# Fitting a minibinder to a DUF4291 protein

How does a small helical protein grip a surface where charged and oily groups lie side by side? This site, on a DUF4291 domain-containing protein from Bacteroidota, mixes arginines, lysines and aspartates with leucine and tryptophan. A binder must cover nonpolar patches without stranding the charges beside them.

The target sequence is: MNLNIIPYINYENDLPQEGNYILGQVRDSSIIVYQAFNDRIADYAIANQKFGGADYSFSRMTWIKPNFLWMMYRSSWAEKENQNRILAIEISINGFLELLELGVLTSYDSRFGSLQEWRTQLNTSEVRIQWDPDHGPTGDKLKRRAVQIGIKGTALVKFNNSFIKSVTDITDFVKEQKANLDQDKENFCVIHENIVEVIDSLKQKYSIPELLQRGDYN

The starting minibinder, 93 residues long, is: QDIAELEMELFLILLEMFVERLEESGPSDGGEISEEFAEVMKTFSEFLRLLRSGDSEAARKLVKKQSESDNPFAYNLFSFDDPFLNELISAFQ

Structure prediction before any mutation:
Amino acid sequence: MNLNIIPYINYENDLPQEGNYILGQVRDSSIIVYQAFNDRIADYAIANQKFGGADYSFSRMTWIKPNFLWMMYRSSWAEKENQNRILAIEISINGFLELLELGVLTSYDSRFGSLQEWRTQLNTSEVRIQWDPDHGPTGDKLKRRAVQIGIKGTALVKFNNSFIKSVTDITDFVKEQKANLDQDKENFCVIHENIVEVIDSLKQKYSIPELLQRGDYN
Amino acid sequence: QDIAELEMELFLILLEMFVERLEESGPSDGGEISEEFAEVMKTFSEFLRLLRSGDSEAARKLVKKQSESDNPFAYNLFSFDDPFLNELISAFQ
Repeated sequence: MNLNIIPYINYENDLPQEGNYILGQVRDSSIIVYQAFNDRIADYAIANQKFGGADYSFSRMTWIKPNFLWMMYRSSWAEKENQNRILAIEISINGFLELLELGVLTSYDSRFGSLQEWRTQLNTSEVRIQWDPDHGPTGDKLKRRAVQIGIKGTALVKFNNSFIKSVTDITDFVKEQKANLDQDKENFCVIHENIVEVIDSLKQKYSIPELLQRGDYN
Repeated sequence: QDIAELEMELFLILLEMFVERLEESGPSDGGEISEEFAEVMKTFSEFLRLLRSGDSEAARKLVKKQSESDNPFAYNLFSFDDPFLNELISAFQ
């Protein structure tokens, strides 16, 4: 899998400054999502091109992120114990959209019925959608939001068996860019990300703004 | 309809967010997550106090401020739309 990279100095140029936007690297029929694991889980996934093995649970919710820098904040650039291996996971775009359609937003408002109806949906769902602060490369919180998708159970089995196209260990790239960030900022690069287009019903479901301004179209 | 039920449901949402973030993160993140949770718990207590006292204007201002917060517990809890916020204000009257 060849990831498109961009100098960080150019990364923010065409991105929104605030709001709930799904950022990611989309290809013709796929999107890149990220996870961080220990060596045992990562080695299995690289060798088998899907998750499994004794250390992986399909019943426990696992979280994917289409945002590279959000994954870097979470893992401290692969320096955290049990988050020392960064995997770039190419999944089908239709699979990604299916997760959004199945998902339950982790924040409530009246679009979702009564508070109790929404809580029941959230607690019985195998897919959750959560908005978090986006982060700069040094961990500063931004007003832009970043999405993560929680998946468990039957939905996770389908993700693993049907949506995954490839799994790539990008840990060496992550460590190289952390070194550049610290000591050679001119050469600091990140994964190139754009606003992921979704249909209006998903925009309404997840409070994703309409793209009406010049910058929002890119 | 019971005010205590509404308060408990909102608190359980916060608690579940807290547990989930702790489970997703490693031990080194626990301090930051706990500080953010403690901050939102103070704000949540103030929100309930404003509702109970009938100070709906202050409650609305608090919700708007928290929906713009960089604290993930705050903006996820206080993303209330106007119909739900009005329902809460009315229920506490």

All structures and binding changes here are computed, with none measured. Each variant is built on the best design so far and compared with it. Replacements are always in the binder.

## F84P

Is F84P likely to hurt the interaction with the target?

Result: Yes, it is predicted to hurt it badly.

F84, in the binder's fifth helix, rests against the target's Y108 and L115. With proline there, no reliable bound arrangement emerges. Proline removes the aromatic surface and can disrupt a helix, and either could explain the loss.

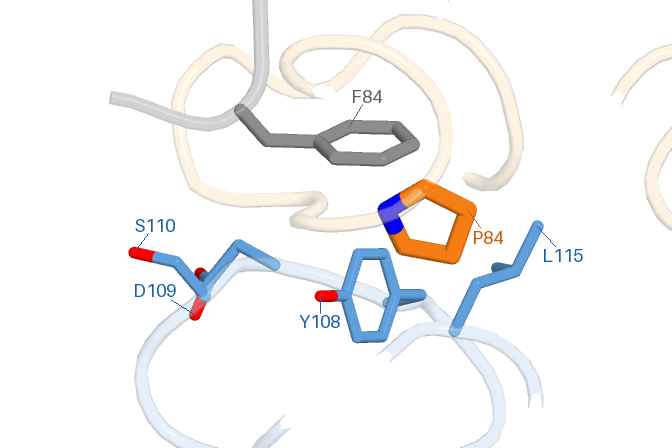
F84P overlaid on the earlier pose near target Y108 and L115, with the old side chain gray, the new one orange and target residues blue. Only one of the repeated predictions is pictured each time, with dashes for its possible hydrogen bonds; a bond that most other predictions lack is treated as absent in the text.

## E16L

Is the binder worse after E16L?

Result: Yes, it is predicted to bind worse.

E16, in the first helix, forms a salt bridge with the target's R119. Leucine gives that up and leans on the target's L122. Although a few contacts appear elsewhere, the nonpolar contact seems a poor trade for the charge pair.

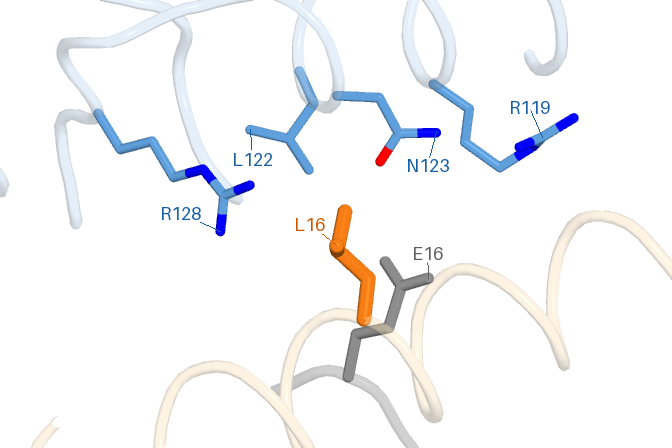
E16L beside target R119, L122 and N123.

## E24I

Is the E24I variant predicted to be the better binder?

Result: No, it is predicted to be far worse.

E24, in the first helix, lies against the target's W63, pairs with its K65 and hydrogen-bonds to its Q148. The variant has no dependable docking position. Isoleucine may be awkward to fit here, but without a trustworthy structure the cause stays uncertain.

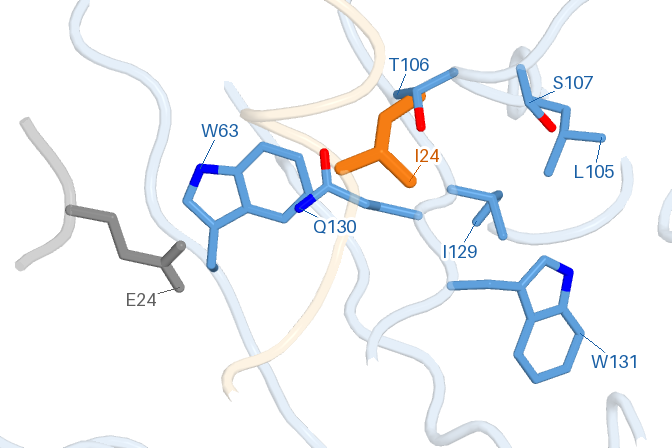
E24I overlaid on the earlier pose near target W63, T106 and Q130.

## E9R

Would you keep the E9R variant or drop it?

Result: Drop it; predicted binding suffers greatly.

E9, in the first helix, touches the target's L115 and forms a salt bridge with its R119. Arginine leaves the binder's placement uncertain, plausibly because it brings a long, positive side chain up to another arginine.

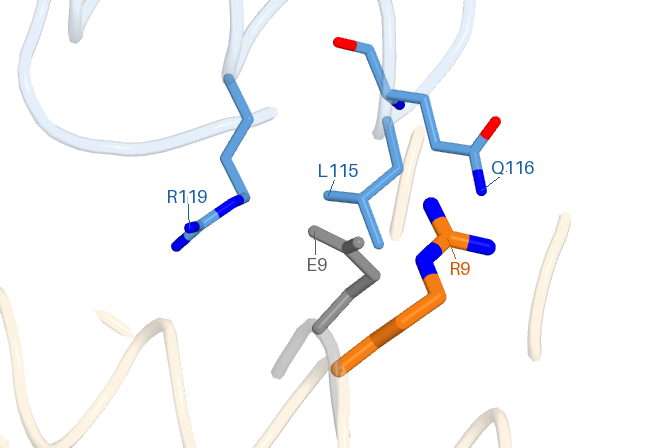
E9R overlaid on the earlier pose near target L115, Q116 and R119.

## G26D+Y75M

Suppose G26D+Y75M were present. Would the binder become poorer?

Result: No, it is predicted to become better.

Loop residue G26 has no lasting contact, whereas aspartate touches and hydrogen-bonds to the target's N82. In the fourth helix, methionine gives up tyrosine's hydrogen bonds to the target backbone but still covers the target's W131, D132, P133 and R145. Those bonds appear dispensable, though neither replacement can be credited alone. Both are carried forward.

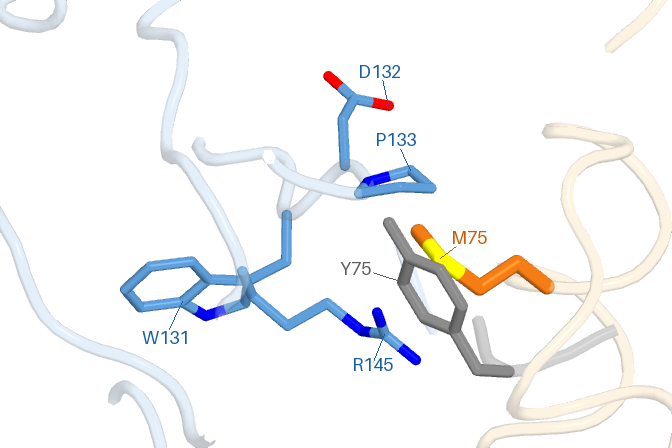
Y75M among target W131, D132, P133 and R145.

## E20W

Can the E20W variant out-bind the best design so far?

Result: No, the prediction is a tie.

E20, in the first helix, forms a salt bridge with the target's R128. Tryptophan instead spreads over the target's T106, L122 and R128. The broad ring may just repay the lost charge pair, and E20 stays.

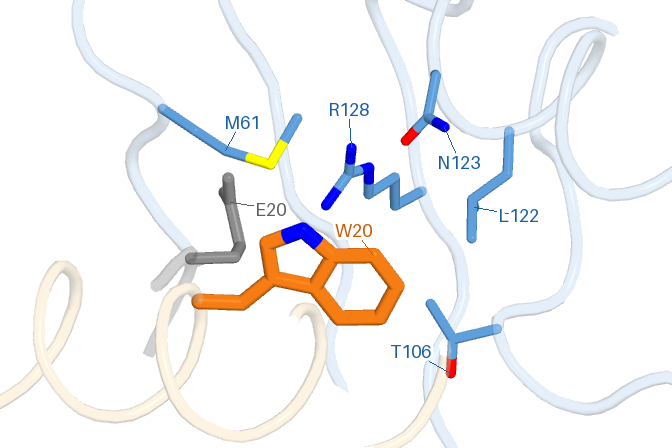
E20W near target T106, L122 and R128.

## E24V

Is E24V likely to weaken the interaction?

Result: No, the predicted interaction stays about the same.

In the current design, binder E24 touches and hydrogen-bonds to the target's W63. Valine keeps only the touch, so glutamate seems unnecessary. Valine may fit where the larger isoleucine does not, although the two are tried in different backgrounds. The replacement is not kept.

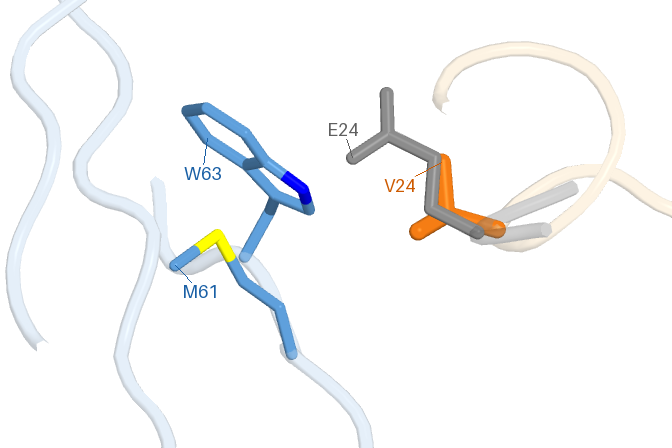
E24V beside target M61 and W63.

## S67K

Does S67K make this a worse binder?

Result: No, it is predicted to bind better.

S67, in the third helix, only grazes the target's R145. K67 hydrogen-bonds to that arginine through its backbone, while binder N76 and S79 gain contacts with the target's S107 and Y108, respectively. The lysine side chain has no evident partner, so the benefit may come from a shift in how the binder sits. S67K is carried forward.

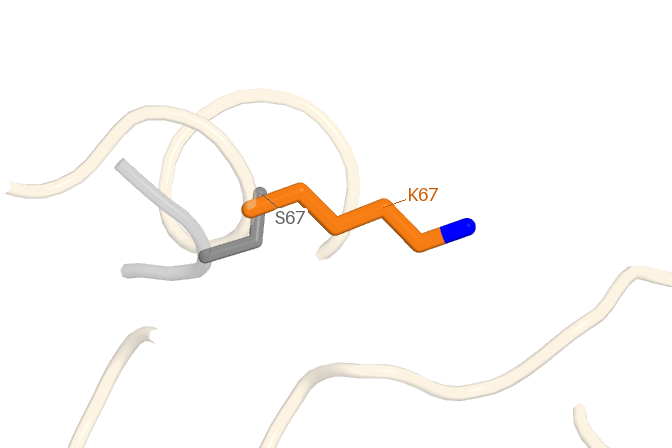
S67K, with no target residue close enough to be drawn.

## D29P

Is the D29P variant predicted to come out ahead?

Result: No, it is predicted to be worse.

D29, in the second helix, forms a salt bridge with K80 in a target loop. Proline makes no sustained contact. Losing the charge pair is the simplest explanation, though proline may also strain the helix.

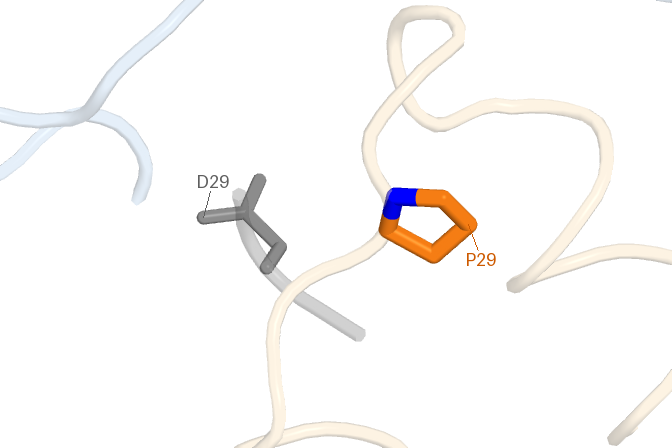
D29P with the old binder overlaid on the new pose and no target residue close enough to be drawn.

## E7A+M75H

Should we keep E7A+M75H or drop it?

Result: Drop it; predicted binding falls sharply.

Position 7, in the first helix, stays clear of the target either way. Histidine at 75 hydrogen-bonds to the target's D132 and W131 backbone, but loses methionine's packing against W131 and R145. That lost coverage is a likely cause, although an effect of E7A cannot be excluded.

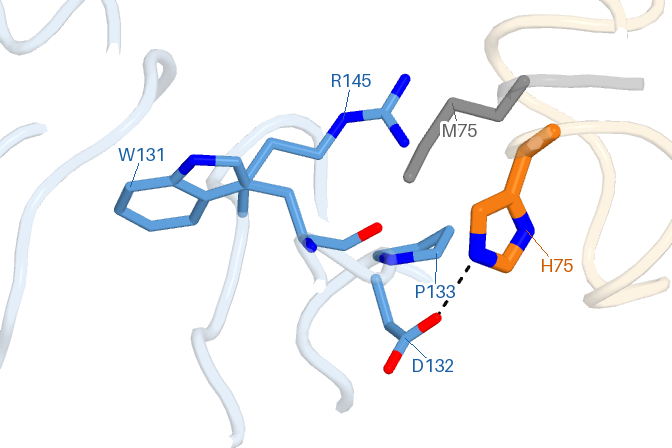
M75H among target W131, D132, P133 and R145.

## E68Q

With E68Q present, would the binder be poorer?

Result: No, it is predicted to be about as good as before.

E68, in the third helix, merely brushes the target's R145. Q68 makes a backbone hydrogen bond to the target's K141, which requires no particular side chain. The charge here seems to matter little, and E68 stays.

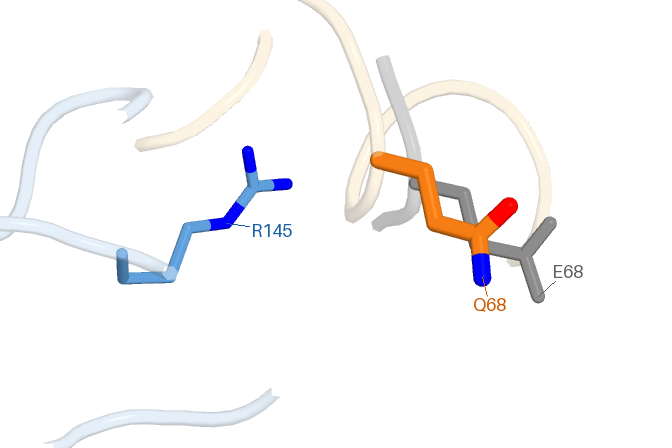
E68Q near target R145.

## E16D+E20I

Can E16D+E20I out-bind the best design so far?

Result: No, it is predicted to fall short.

Aspartate at 16 preserves the salt bridge to the target's R119. Isoleucine at 20 exchanges the bridge to R128 for packing on the target's W63, T106 and R128. Nearby, binder E24 loses its hydrogen bond to W63 and approaches the target's like-charged D132. That rearrangement may be costly, but the two replacements cannot be judged separately.

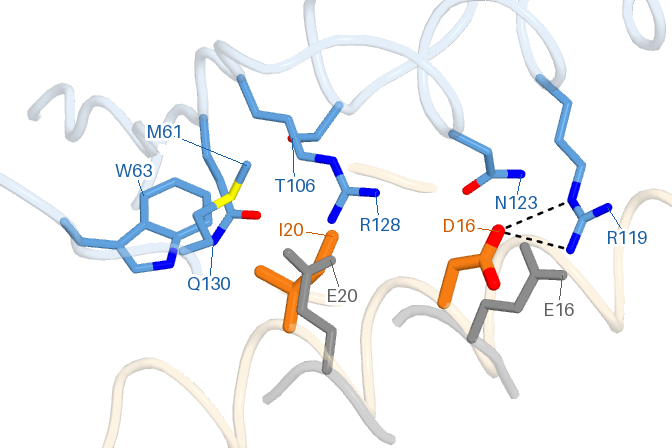
E16D+E20I near target W63, T106, R119 and R128.

## D81H

Would you expect D81H to harm the interaction?

Result: Yes, the predicted harm is large.

Binder loop residue D81 sits close to the target's D109, an apparent charge conflict, but hydrogen-bonds to both the backbone and side chain of the target's S110. Histidine bonds to D109 and loses S110 entirely. The serine contacts seem worth much more than relief from the repulsion.

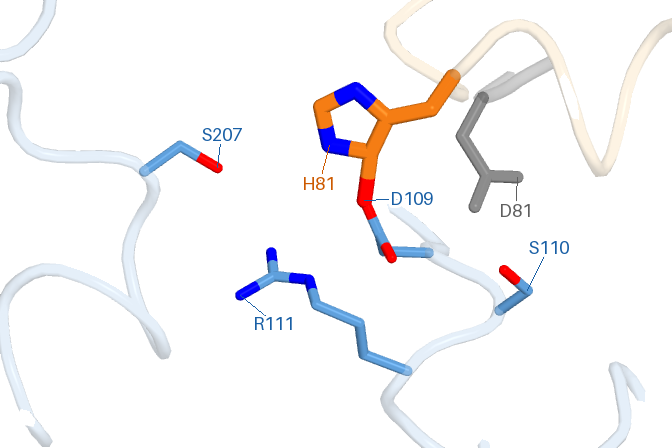
D81H beside target D109, S110 and R111.

## L10E

Is the binder worse with L10E?

Result: Yes, it is predicted to bind far worse.

L10, in the first helix, lies against the target's L115. With glutamate, no convincing complex is found. A carboxylate pressed into this nonpolar patch would probably shed water without gaining a partner.

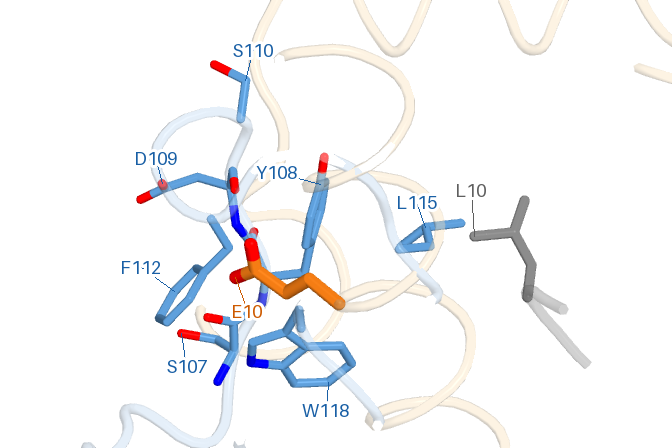
L10E overlaid on the earlier pose near target Y108, F112, L115 and W118.

## E9L

Is the E9L variant predicted to be the stronger binder?

Result: Yes, it is predicted to be better.

In the current design, binder E9 touches the target's L115 but no longer bridges to R119. Leucine packs against both L115 and Q116 on that target helix. A nonpolar side chain seems to suit this spot better than either charge. E9L is carried forward.

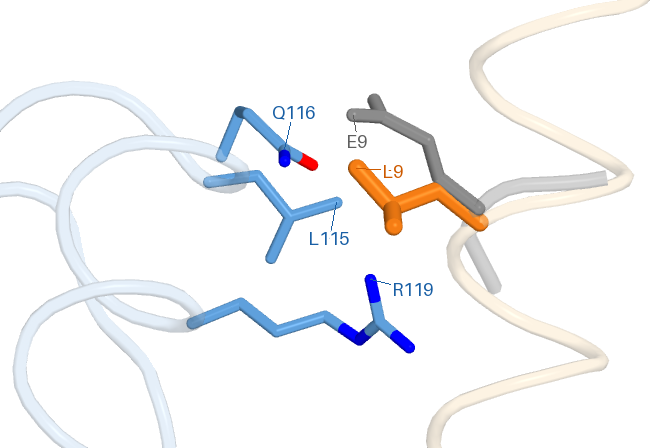
E9L beside target L115, Q116 and R119.

## M75Q

Would you keep or drop M75Q?

Result: Drop it; predicted binding suffers.

Glutamine touches the target's P133 and hydrogen-bonds to its R145, but abandons methionine's packing on W131, D132 and R145. Binder D29 also loses its salt bridge. As the histidine variant suggests, a new hydrogen bond seems not to compensate for covering less of this patch.

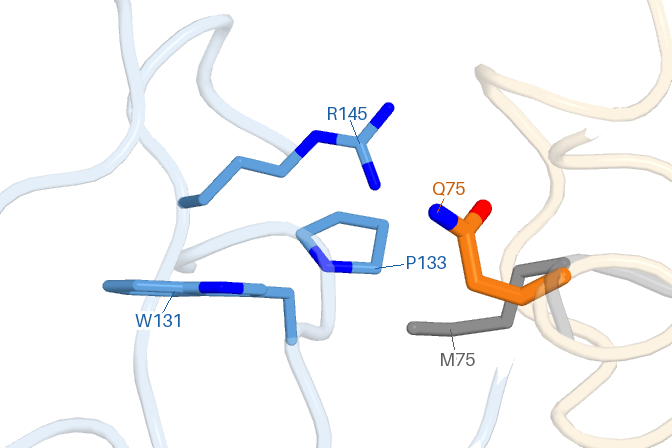
M75Q near target W131, P133 and R145, with the old binder overlaid on the new pose.

## E24S

Suppose E24S were present. Would binding be poorer?

Result: No, it is predicted to be better.

Serine keeps glutamate's hydrogen bond to the target's W63 with less bulk and no charge. Binder E20 trades its salt bridge for contact with the target's M61, while binder E16 and D29 gain hydrogen bonds to the target's N123 and Q83, respectively. A small polar residue may let the helix settle more comfortably. E24S is carried forward.

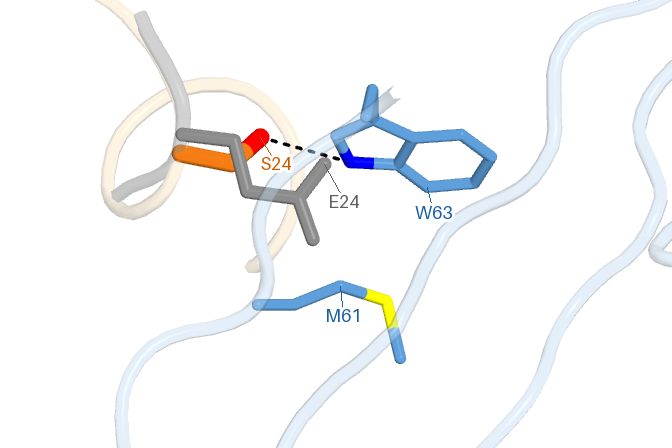
E24S beside target M61 and W63, with the old binder overlaid on the new pose.

## What this target wants

The best design overall carries E9L+E24S+G26D+S67K+Y75M. It is predicted to bind far better than the starting design, with a confidently modelled interface.

Its sequence is: QDIAELEMLLFLILLEMFVERLESSDPSDGGEISEEFAEVMKTFSEFLRLLRSGDSEAARKLVKKQKESDNPFAMNLFSFDDPFLNELISAFQ

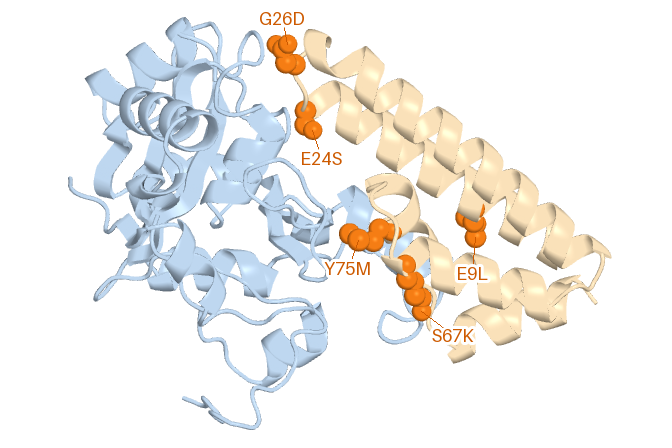
The final complex, with the target pale blue, the binder pale orange and side chains that differ from the start as orange spheres.

The predictions favor nonpolar side chains around the target's L115: leucines at binder positions 9 and 10, and phenylalanine at 84. They also favor broad coverage of the target's W131 to P133 and R145, which methionine at 75 supplies.

Polar groups are favored where they have partners: E16 with the target's R119, D29 with its K80, D81 with its S110, and a small serine at 24 with its W63. Lysine at 67 helps for unclear reasons, and D26 is supported only together with M75. Position 20 tolerates tryptophan, and 68 tolerates glutamine.

The predictions argue against arginine at 9, glutamate at 10, isoleucine at 24, proline at 29 or 84, and glutamine at 75. They also discourage giving up the salt bridge at 16 for nonpolar contact, or the hydrogen bonds at 81 to relieve an apparent charge conflict.